# Mutating a nanobody against a contact-dependent growth inhibition immunity protein

The target is a contact-dependent growth inhibition system immunity protein from Actinomycetes.

Target sequence: MTAAPDPRRSVEQLTRSHWPDPPPGATRLVTVAHALRRRPVGELTVEQLRLLIGQRIDLPHLLPLALRVLRADPLAEGDLYPGDLLAAVLRCTAEDWSGCPGAEAEVRELARTSGIRP

Starting nanobody (the binder), numbered sequentially along the chain: QVQLQESGGGLVEAGGSLRLSCLGSGLIDSFMESGWFRQAPGKEREFVASIFYLSGGTNYADSVKGRFTISRDNAKNTVYLQMSSLKPEDTAVYYCAGLFAGEPLVWGQGTQVTVSS

Predicted complex (target, then binder):
Amino acid sequence: MTAAPDPRRSVEQLTRSHWPDPPPGATRLVTVAHALRRRPVGELTVEQLRLLIGQRIDLPHLLPLALRVLRADPLAEGDLYPGDLLAAVLRCTAEDWSGCPGAEAEVRELARTSGIRP
Amino acid sequence: QVQLQESGGGLVEAGGSLRLSCLGSGLIDSFMESGWFRQAPGKEREFVASIFYLSGGTNYADSVKGRFTISRDNAKNTVYLQMSSLKPEDTAVYYCAGLFAGEPLVWGQGTQVTVSS
């Protein structure tokens, strides 16, 4: 189990990776992803976490936050269906979990007991 | 502004196959995720399948896993649902859906799939 990052910091701050501003005419997906990277991680909703994780953005910092949500409610629902956050997390690979010892096994156990599979 | 239109529904015998299409009037590559839902008479609308735009990751309801495949063709601005090994329990109106980040889902009008035994 790994400690979640300081909730007052954004992913942009945690990664020290500053994306350039979106170009004019950028899609809504691109625009929202850029904005969410600058939002304090403690303010990210379930759907906002699901968006970033599902697009495989900044996983090492977001997976511990998602795991905290899933421990409290494995069926946490973003905008699509009950358990859609867990479904997005389950698509992560062993490499994605390398910074989170034991977390992959915990997520698979949550999925097993909740009946949600990739 | 984006409108979704399903096609490809119809009557098919159990064990058969159908491919549903969902054509967008605007660029569907603006959706973070596209998907299919279905609603049988007297039941709530339920999730069937989805596909993330950037990662290409797919998700399926357990009831259709191994039988249905979601895909997309960005050049044709279309999302597909290939349905195989159809069962009478798959009978429903199938709806295409698109999710813009931070907005309510965009829904198509639905296409009827009827699987006879």

None of these binders has been made or tested; all structures and effects on binding are computed predictions.

## CDR1 and CDR3

True or false: compared with the starting binder, S30E changes predicted binding very little.

Result: False; predicted binding improves. In CDR1, serine only grazes target T27 and L29, whereas the longer glutamate rests against T27. Binder F52 also gains contact with target A88, while binder A101 loses a backbone hydrogen bond to target R28. The added reach may help. This mutant becomes the parent, the design on which further mutations are made.

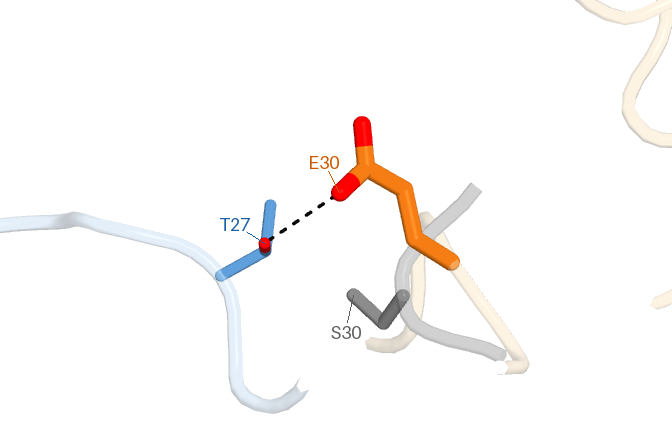
S30E beside target T27, with the old side chain in gray, the new one in orange and target residues in blue. Here and below, any dashes link polar atoms that lie close in one sampled model; the discussion ignores those that don't recur across predictions.

Is the G102E mutant predicted to bind better than the parent, worse, or the same?

Result: Better. This CDR3 glycine has no steady target contact, and glutamate merely brushes target V32, while binder E30 leaves target T27. The contacts do not explain the gain, though replacing a flexible glycine may steady the loop. G102E is carried forward.

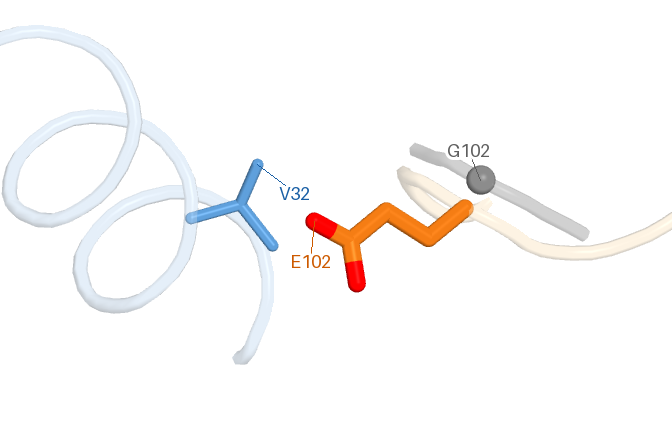
G102E with target V32.

Is L99I likely to hurt the interaction with the target?

Result: No, it is predicted to help. Leucine, in CDR3, sits loosely near target E47, R50 and D79. Isoleucine settles against target L51 and L80, so its branched shape probably suits this nonpolar patch. Binder E30 gains contact with target R28 and a hydrogen bond to its backbone, while binder S55 loses a backbone hydrogen bond to target Q55. L99I joins the parent.

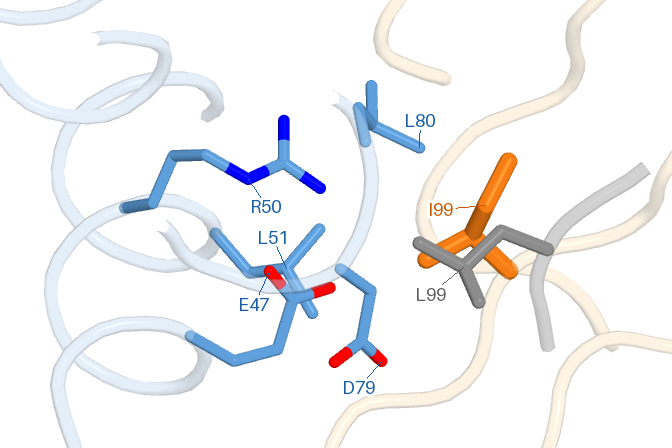
L99I among target E47, R50, L51, D79 and L80.

## CDR2 and its surroundings

Would the L54Y mutant be expected to bind less well than the parent?

Result: Yes, less well. The CDR2 leucine lies against target L29 and Q55, with a backbone hydrogen bond to Q55. Tyrosine keeps the Q55 interactions but loses L29, and binder S55 regains its backbone bond to Q55. A bulky aromatic ring may suit this site less well. The parent stays.

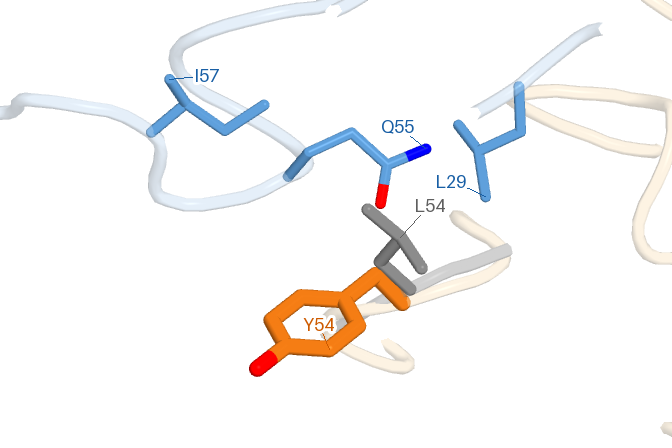
L54Y with target L29, Q55 and I57.

How do S34T and G57I together alter predicted recognition of the target?

Result: Recognition improves. Binder position 34, in CDR1, has no steady target contact as serine or threonine. In CDR2, G57 scarcely reaches target R91, whereas isoleucine lies against both R56 and R91, perhaps using the nonpolar stems of these arginines. Binder S55 loses contact with target R56. Neither mutation appears alone, so the credit cannot be divided. Both enter the parent.

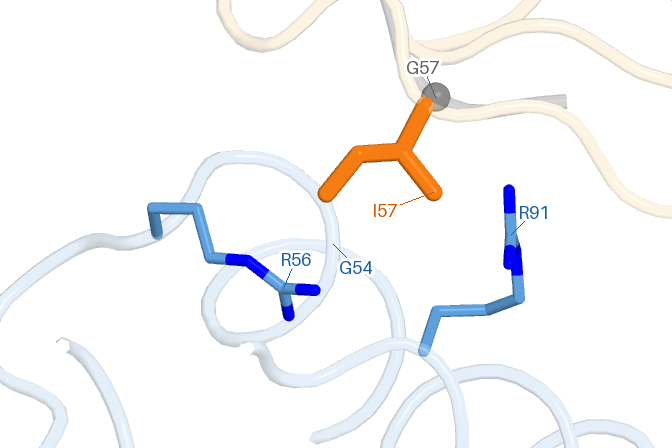
G57I with target G54, R56 and R91.

True or false: on this updated parent, L54Y changes predicted binding very little.

Result: False; predicted binding deteriorates. This time tyrosine keeps leucine's contacts with target L29 and Q55, including the backbone hydrogen bond, and binder S55 adds a backbone bond to Q55. Losing L29 therefore cannot be the general explanation, and the contacts leave the drop unexplained. L54 is retained.

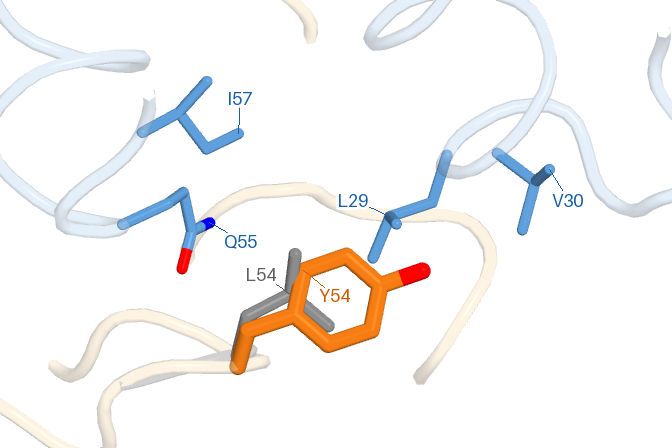
L54Y with target L29, V30, Q55 and I57.

## Positions 32, 54, 55 and 105 across the binder's loops

Is the M32L and L54Y double mutant predicted to bind better than the parent, worse, or the same?

Result: Worse. In CDR1, leucine keeps methionine's contacts with target L29 and L51 and its backbone bond to Q55, and adds V32. Binder Y54 no longer lies against target Q55, though its backbone bond survives and S55 gains one. Binder E30 loses target T27 and its hydrogen bonds to the backbone of R28 and L29. L54Y is unfavorable alone, so the part played by M32L is unclear here. Neither is kept.

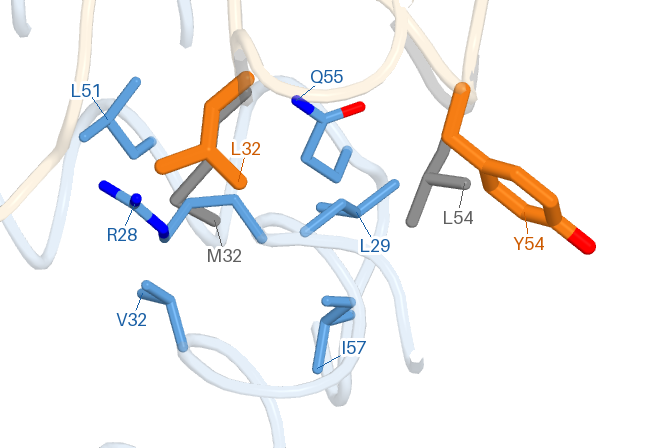
M32L and L54Y with target R28, L29, V32, L51, Q55 and I57.

Is combining M32L with S55T likely to hurt the interaction?

Result: Yes, the prediction is that it hurts. Binder L32 again adds target V32. In CDR2, threonine preserves serine's hydrogen bond to the target G54 backbone and its contact with Q55, and also reaches R56. However, binder E30 loses its backbone bond with target L29, which may outweigh the additions. The parent is unchanged.

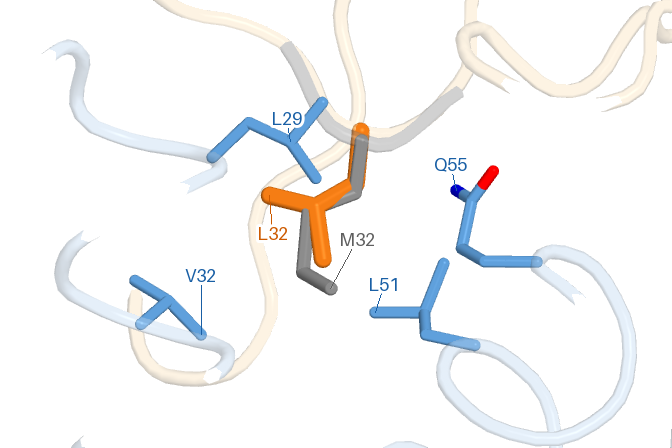
M32L with target L29, V32, L51 and Q55.

Would a mutant carrying L54Y and L105K be expected to bind less well than the parent?

Result: Yes, far less well. Binder Y54 keeps leucine's contacts, and S55 gains its backbone bond to target Q55. At the end of CDR3, lysine stays against target D79, as leucine does, and hydrogen-bonds to its backbone, but binder I99 loses target L80. The drop exceeds that of L54Y alone, suggesting that lysine adds a cost of its own. Both are discarded.

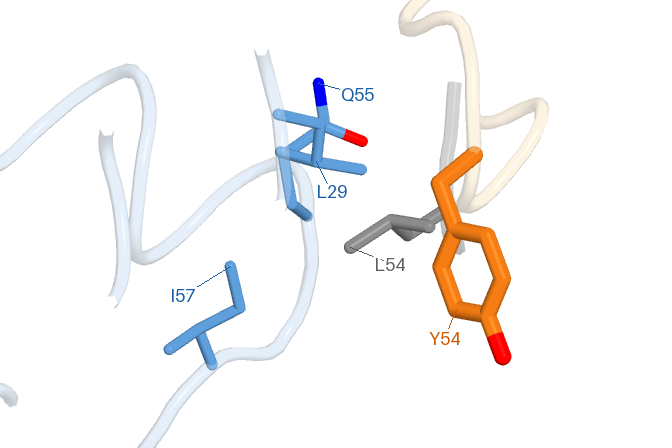
L54Y with target L29, Q55 and I57.

How does pairing S55T with L105K alter predicted recognition?

Result: Recognition worsens. Binder T55 adds target R56, and K105 bonds to the target D79 backbone. Binder I99 again loses target L80, and binder E33 comes close to target E47, a like charge. Either change could contribute, and the two mutations cannot be separated here. Neither is carried forward.

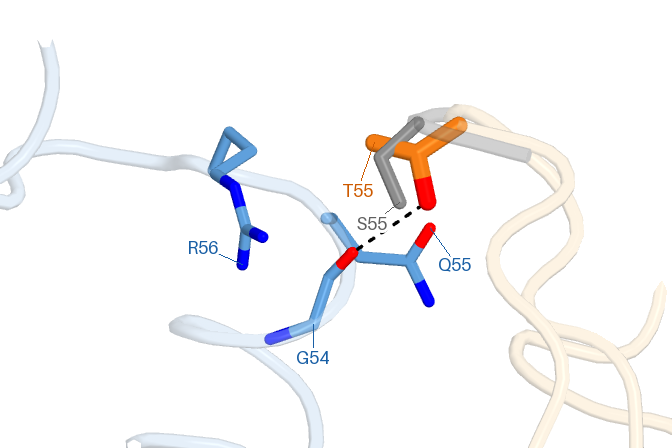
S55T with target G54, Q55 and R56.

True or false: M32L alone changes predicted binding very little.

Result: False; predicted binding deteriorates. Leucine keeps target L29, L51 and Q55 and adds V32, but binder E30 loses target T27 and its backbone bond with L29. That bond disappears in every M32L mutant so far, suggesting that flexible, unbranched methionine lets CDR1 sit better than leucine does. M32 stays.

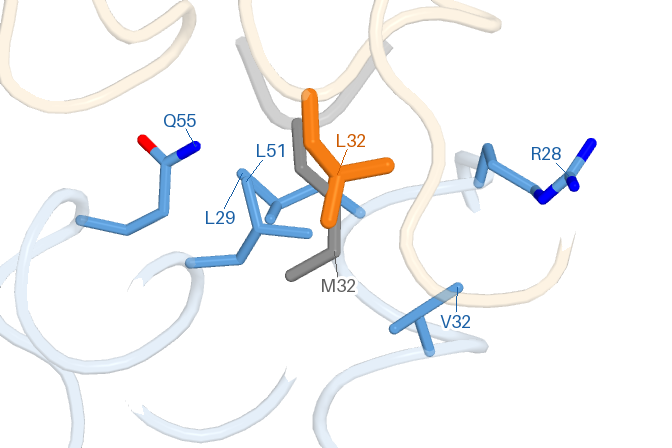
M32L with target R28, L29, V32, L51 and Q55.

## The face opposite target G54 and R91

Is the N59Y mutant predicted to bind better than the parent, worse, or the same?

Result: Worse. The CDR2 asparagine rests on target R91, and tyrosine extends that contact to A87 and A88. Binder S55 also gains target R56 and a backbone bond to Q55. These additions do not explain the decline, and they show that more contact need not mean better predicted binding. N59 is retained.

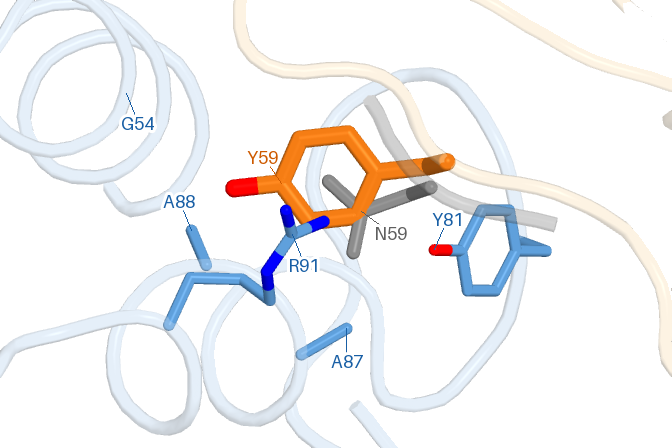
N59Y with target G54, Y81, A87, A88 and R91.

Is S55Y likely to hurt the interaction?

Result: Yes, it is predicted to hurt greatly. Tyrosine lies against target Q55 and R56 but gives up serine's hydrogen bond to the G54 backbone. Binder T58 and E30 lose their backbone bonds with target R91 and L29, respectively, while binder D62 gains target R117. The ring probably cannot put its hydroxyl where serine does and may shift the binder. The parent keeps S55.

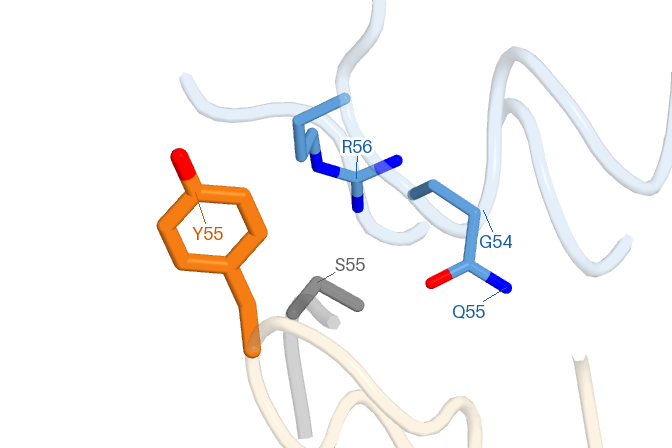
S55Y with target G54, Q55 and R56.

## The loops around target L29 and V32

Would the E30N mutant be expected to bind less well than the parent?

Result: No, about as well. Asparagine loses glutamate's contact with target T27 but keeps R28 and the hydrogen bonds to the backbone of R28 and L29. Neither the negative charge nor the T27 contact seems essential in this parent. E30 stays.

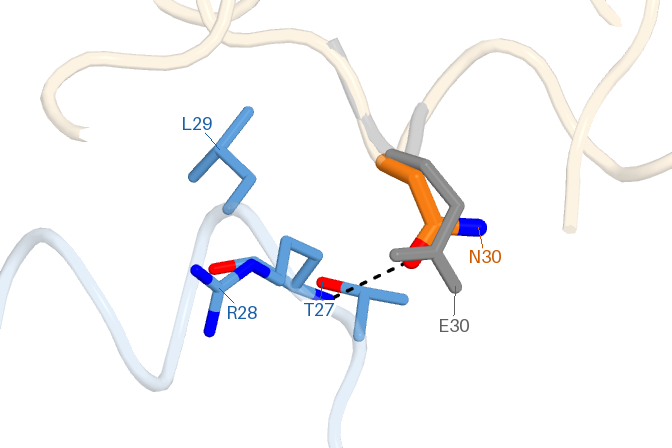
E30N with target T27, R28 and L29.

How do M32L and L105K together alter predicted recognition?

Result: Recognition worsens sharply. Binder L32 adds target V32, while E30 again loses target T27 and the L29 backbone bond. Binder K105 bonds to the target D79 backbone but no longer lies against that residue. The drop exceeds that of M32L alone, again implicating lysine, although binder I99 keeps target L80 this time. A charge may simply be a poor substitute for leucine here. Neither mutation is kept.

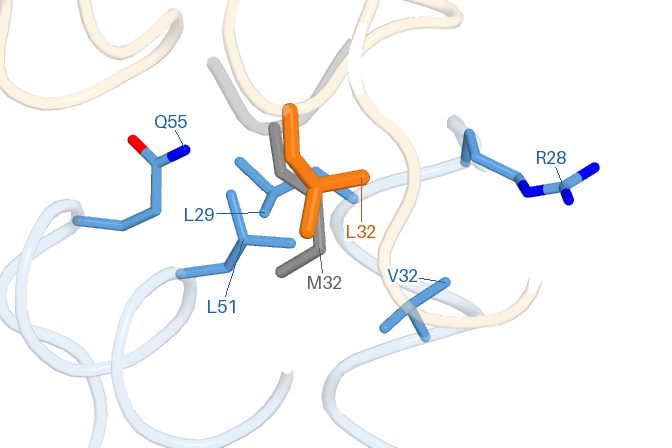
M32L with target R28, L29, V32, L51 and Q55.

True or false: A101G changes predicted binding very little.

Result: True. The CDR3 alanine only skims target V32, L36 and L51, and glycine is similarly loose near E47, Q48 and L51. Binder M32 picks up target V32. The alanine methyl group apparently contributes little, and the parent stays as it is.

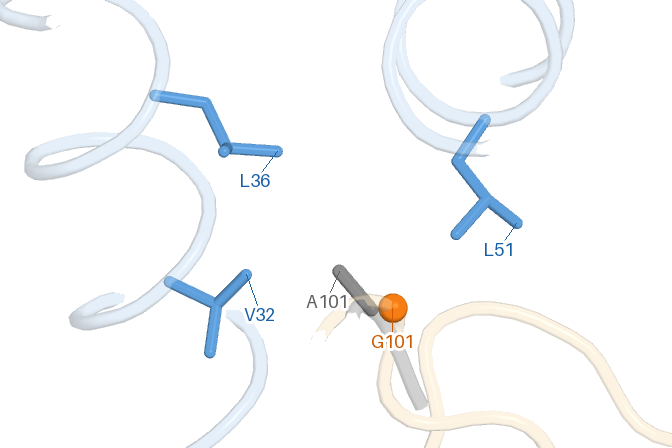
A101G with target V32, L36 and L51.

Is the Y53W mutant predicted to bind better than the parent, worse, or the same?

Result: About the same. Both aromatic side chains lie against target L29 from CDR2, and binder M32 gains target V32 in the mutant. Either ring seems sufficient to cover that leucine. Y53 is retained.

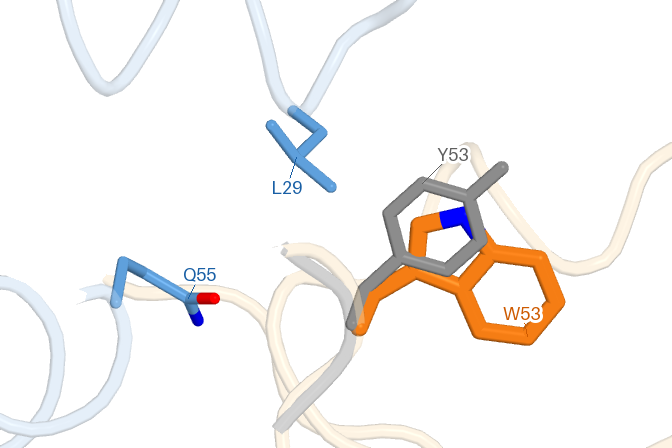
Y53W with target L29 and Q55.

Is E102Y likely to hurt the interaction?

Result: No, predicted binding stays about the same. In the current parent, binder E102 forms a salt bridge with target R39 and a hydrogen bond to Q48. Tyrosine trades these for nonpolar contact with target V32 and L36, apparently an even exchange. E102 stays.

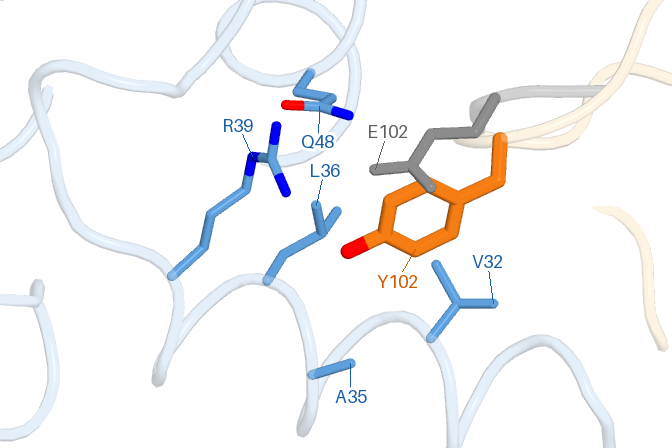
E102Y with target V32, A35, L36, R39 and Q48.

## The whole interface

The best design overall carries S30E, S34T, G57I, L99I and G102E. It is predicted to bind far better than the starting nanobody, and its interface is modelled with confidence.

Final sequence: QVQLQESGGGLVEAGGSLRLSCLGSGLIDEFMETGWFRQAPGKEREFVASIFYLSGITNYADSVKGRFTISRDNAKNTVYLQMSSLKPEDTAVYYCAGIFAEEPLVWGQGTQVTVSS

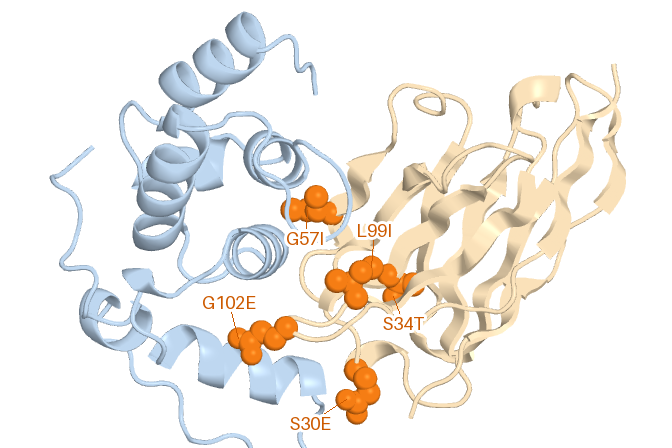
The final complex, with the target in pale blue, the binder in pale orange and the side chains that differ from the start as orange spheres.

The predictions favor close-fitting nonpolar side chains over target L29, L51, L80 and Y81. On the binder, this means methionine at 32, leucine at 54, isoleucine at 99 and tyrosine or tryptophan at 53. Binder F37, F47 and F52 also cover this surface, though they are never varied. Isoleucine at binder 57, against target R56 and R91, is favored together with T34.

Polar contacts complete the modelled interface. Binder 30 accepts glutamate or asparagine, bonding to the target backbone at R28 and L29, and the small hydroxyl side chain of binder S55 reaches the target G54 backbone. Binder E33 and E103 form salt bridges with target R50 and R28, T58 bonds to target R91, and K65 to the target backbone at R117 and P118; these four are also unvaried. Binder 101 tolerates alanine or glycine, and 102 does better with glutamate than glycine, with tyrosine about as good.

The predictions disfavor tyrosine at binder 54, 59 and especially 55, leucine at 32 and, judging from double mutants, lysine in place of leucine at 105. S55T appears only in unfavorable pairs, so its own effect is unknown. Overall, they favor side chains that fit the target's nonpolar patches while preserving the hydrogen bonds to its backbone.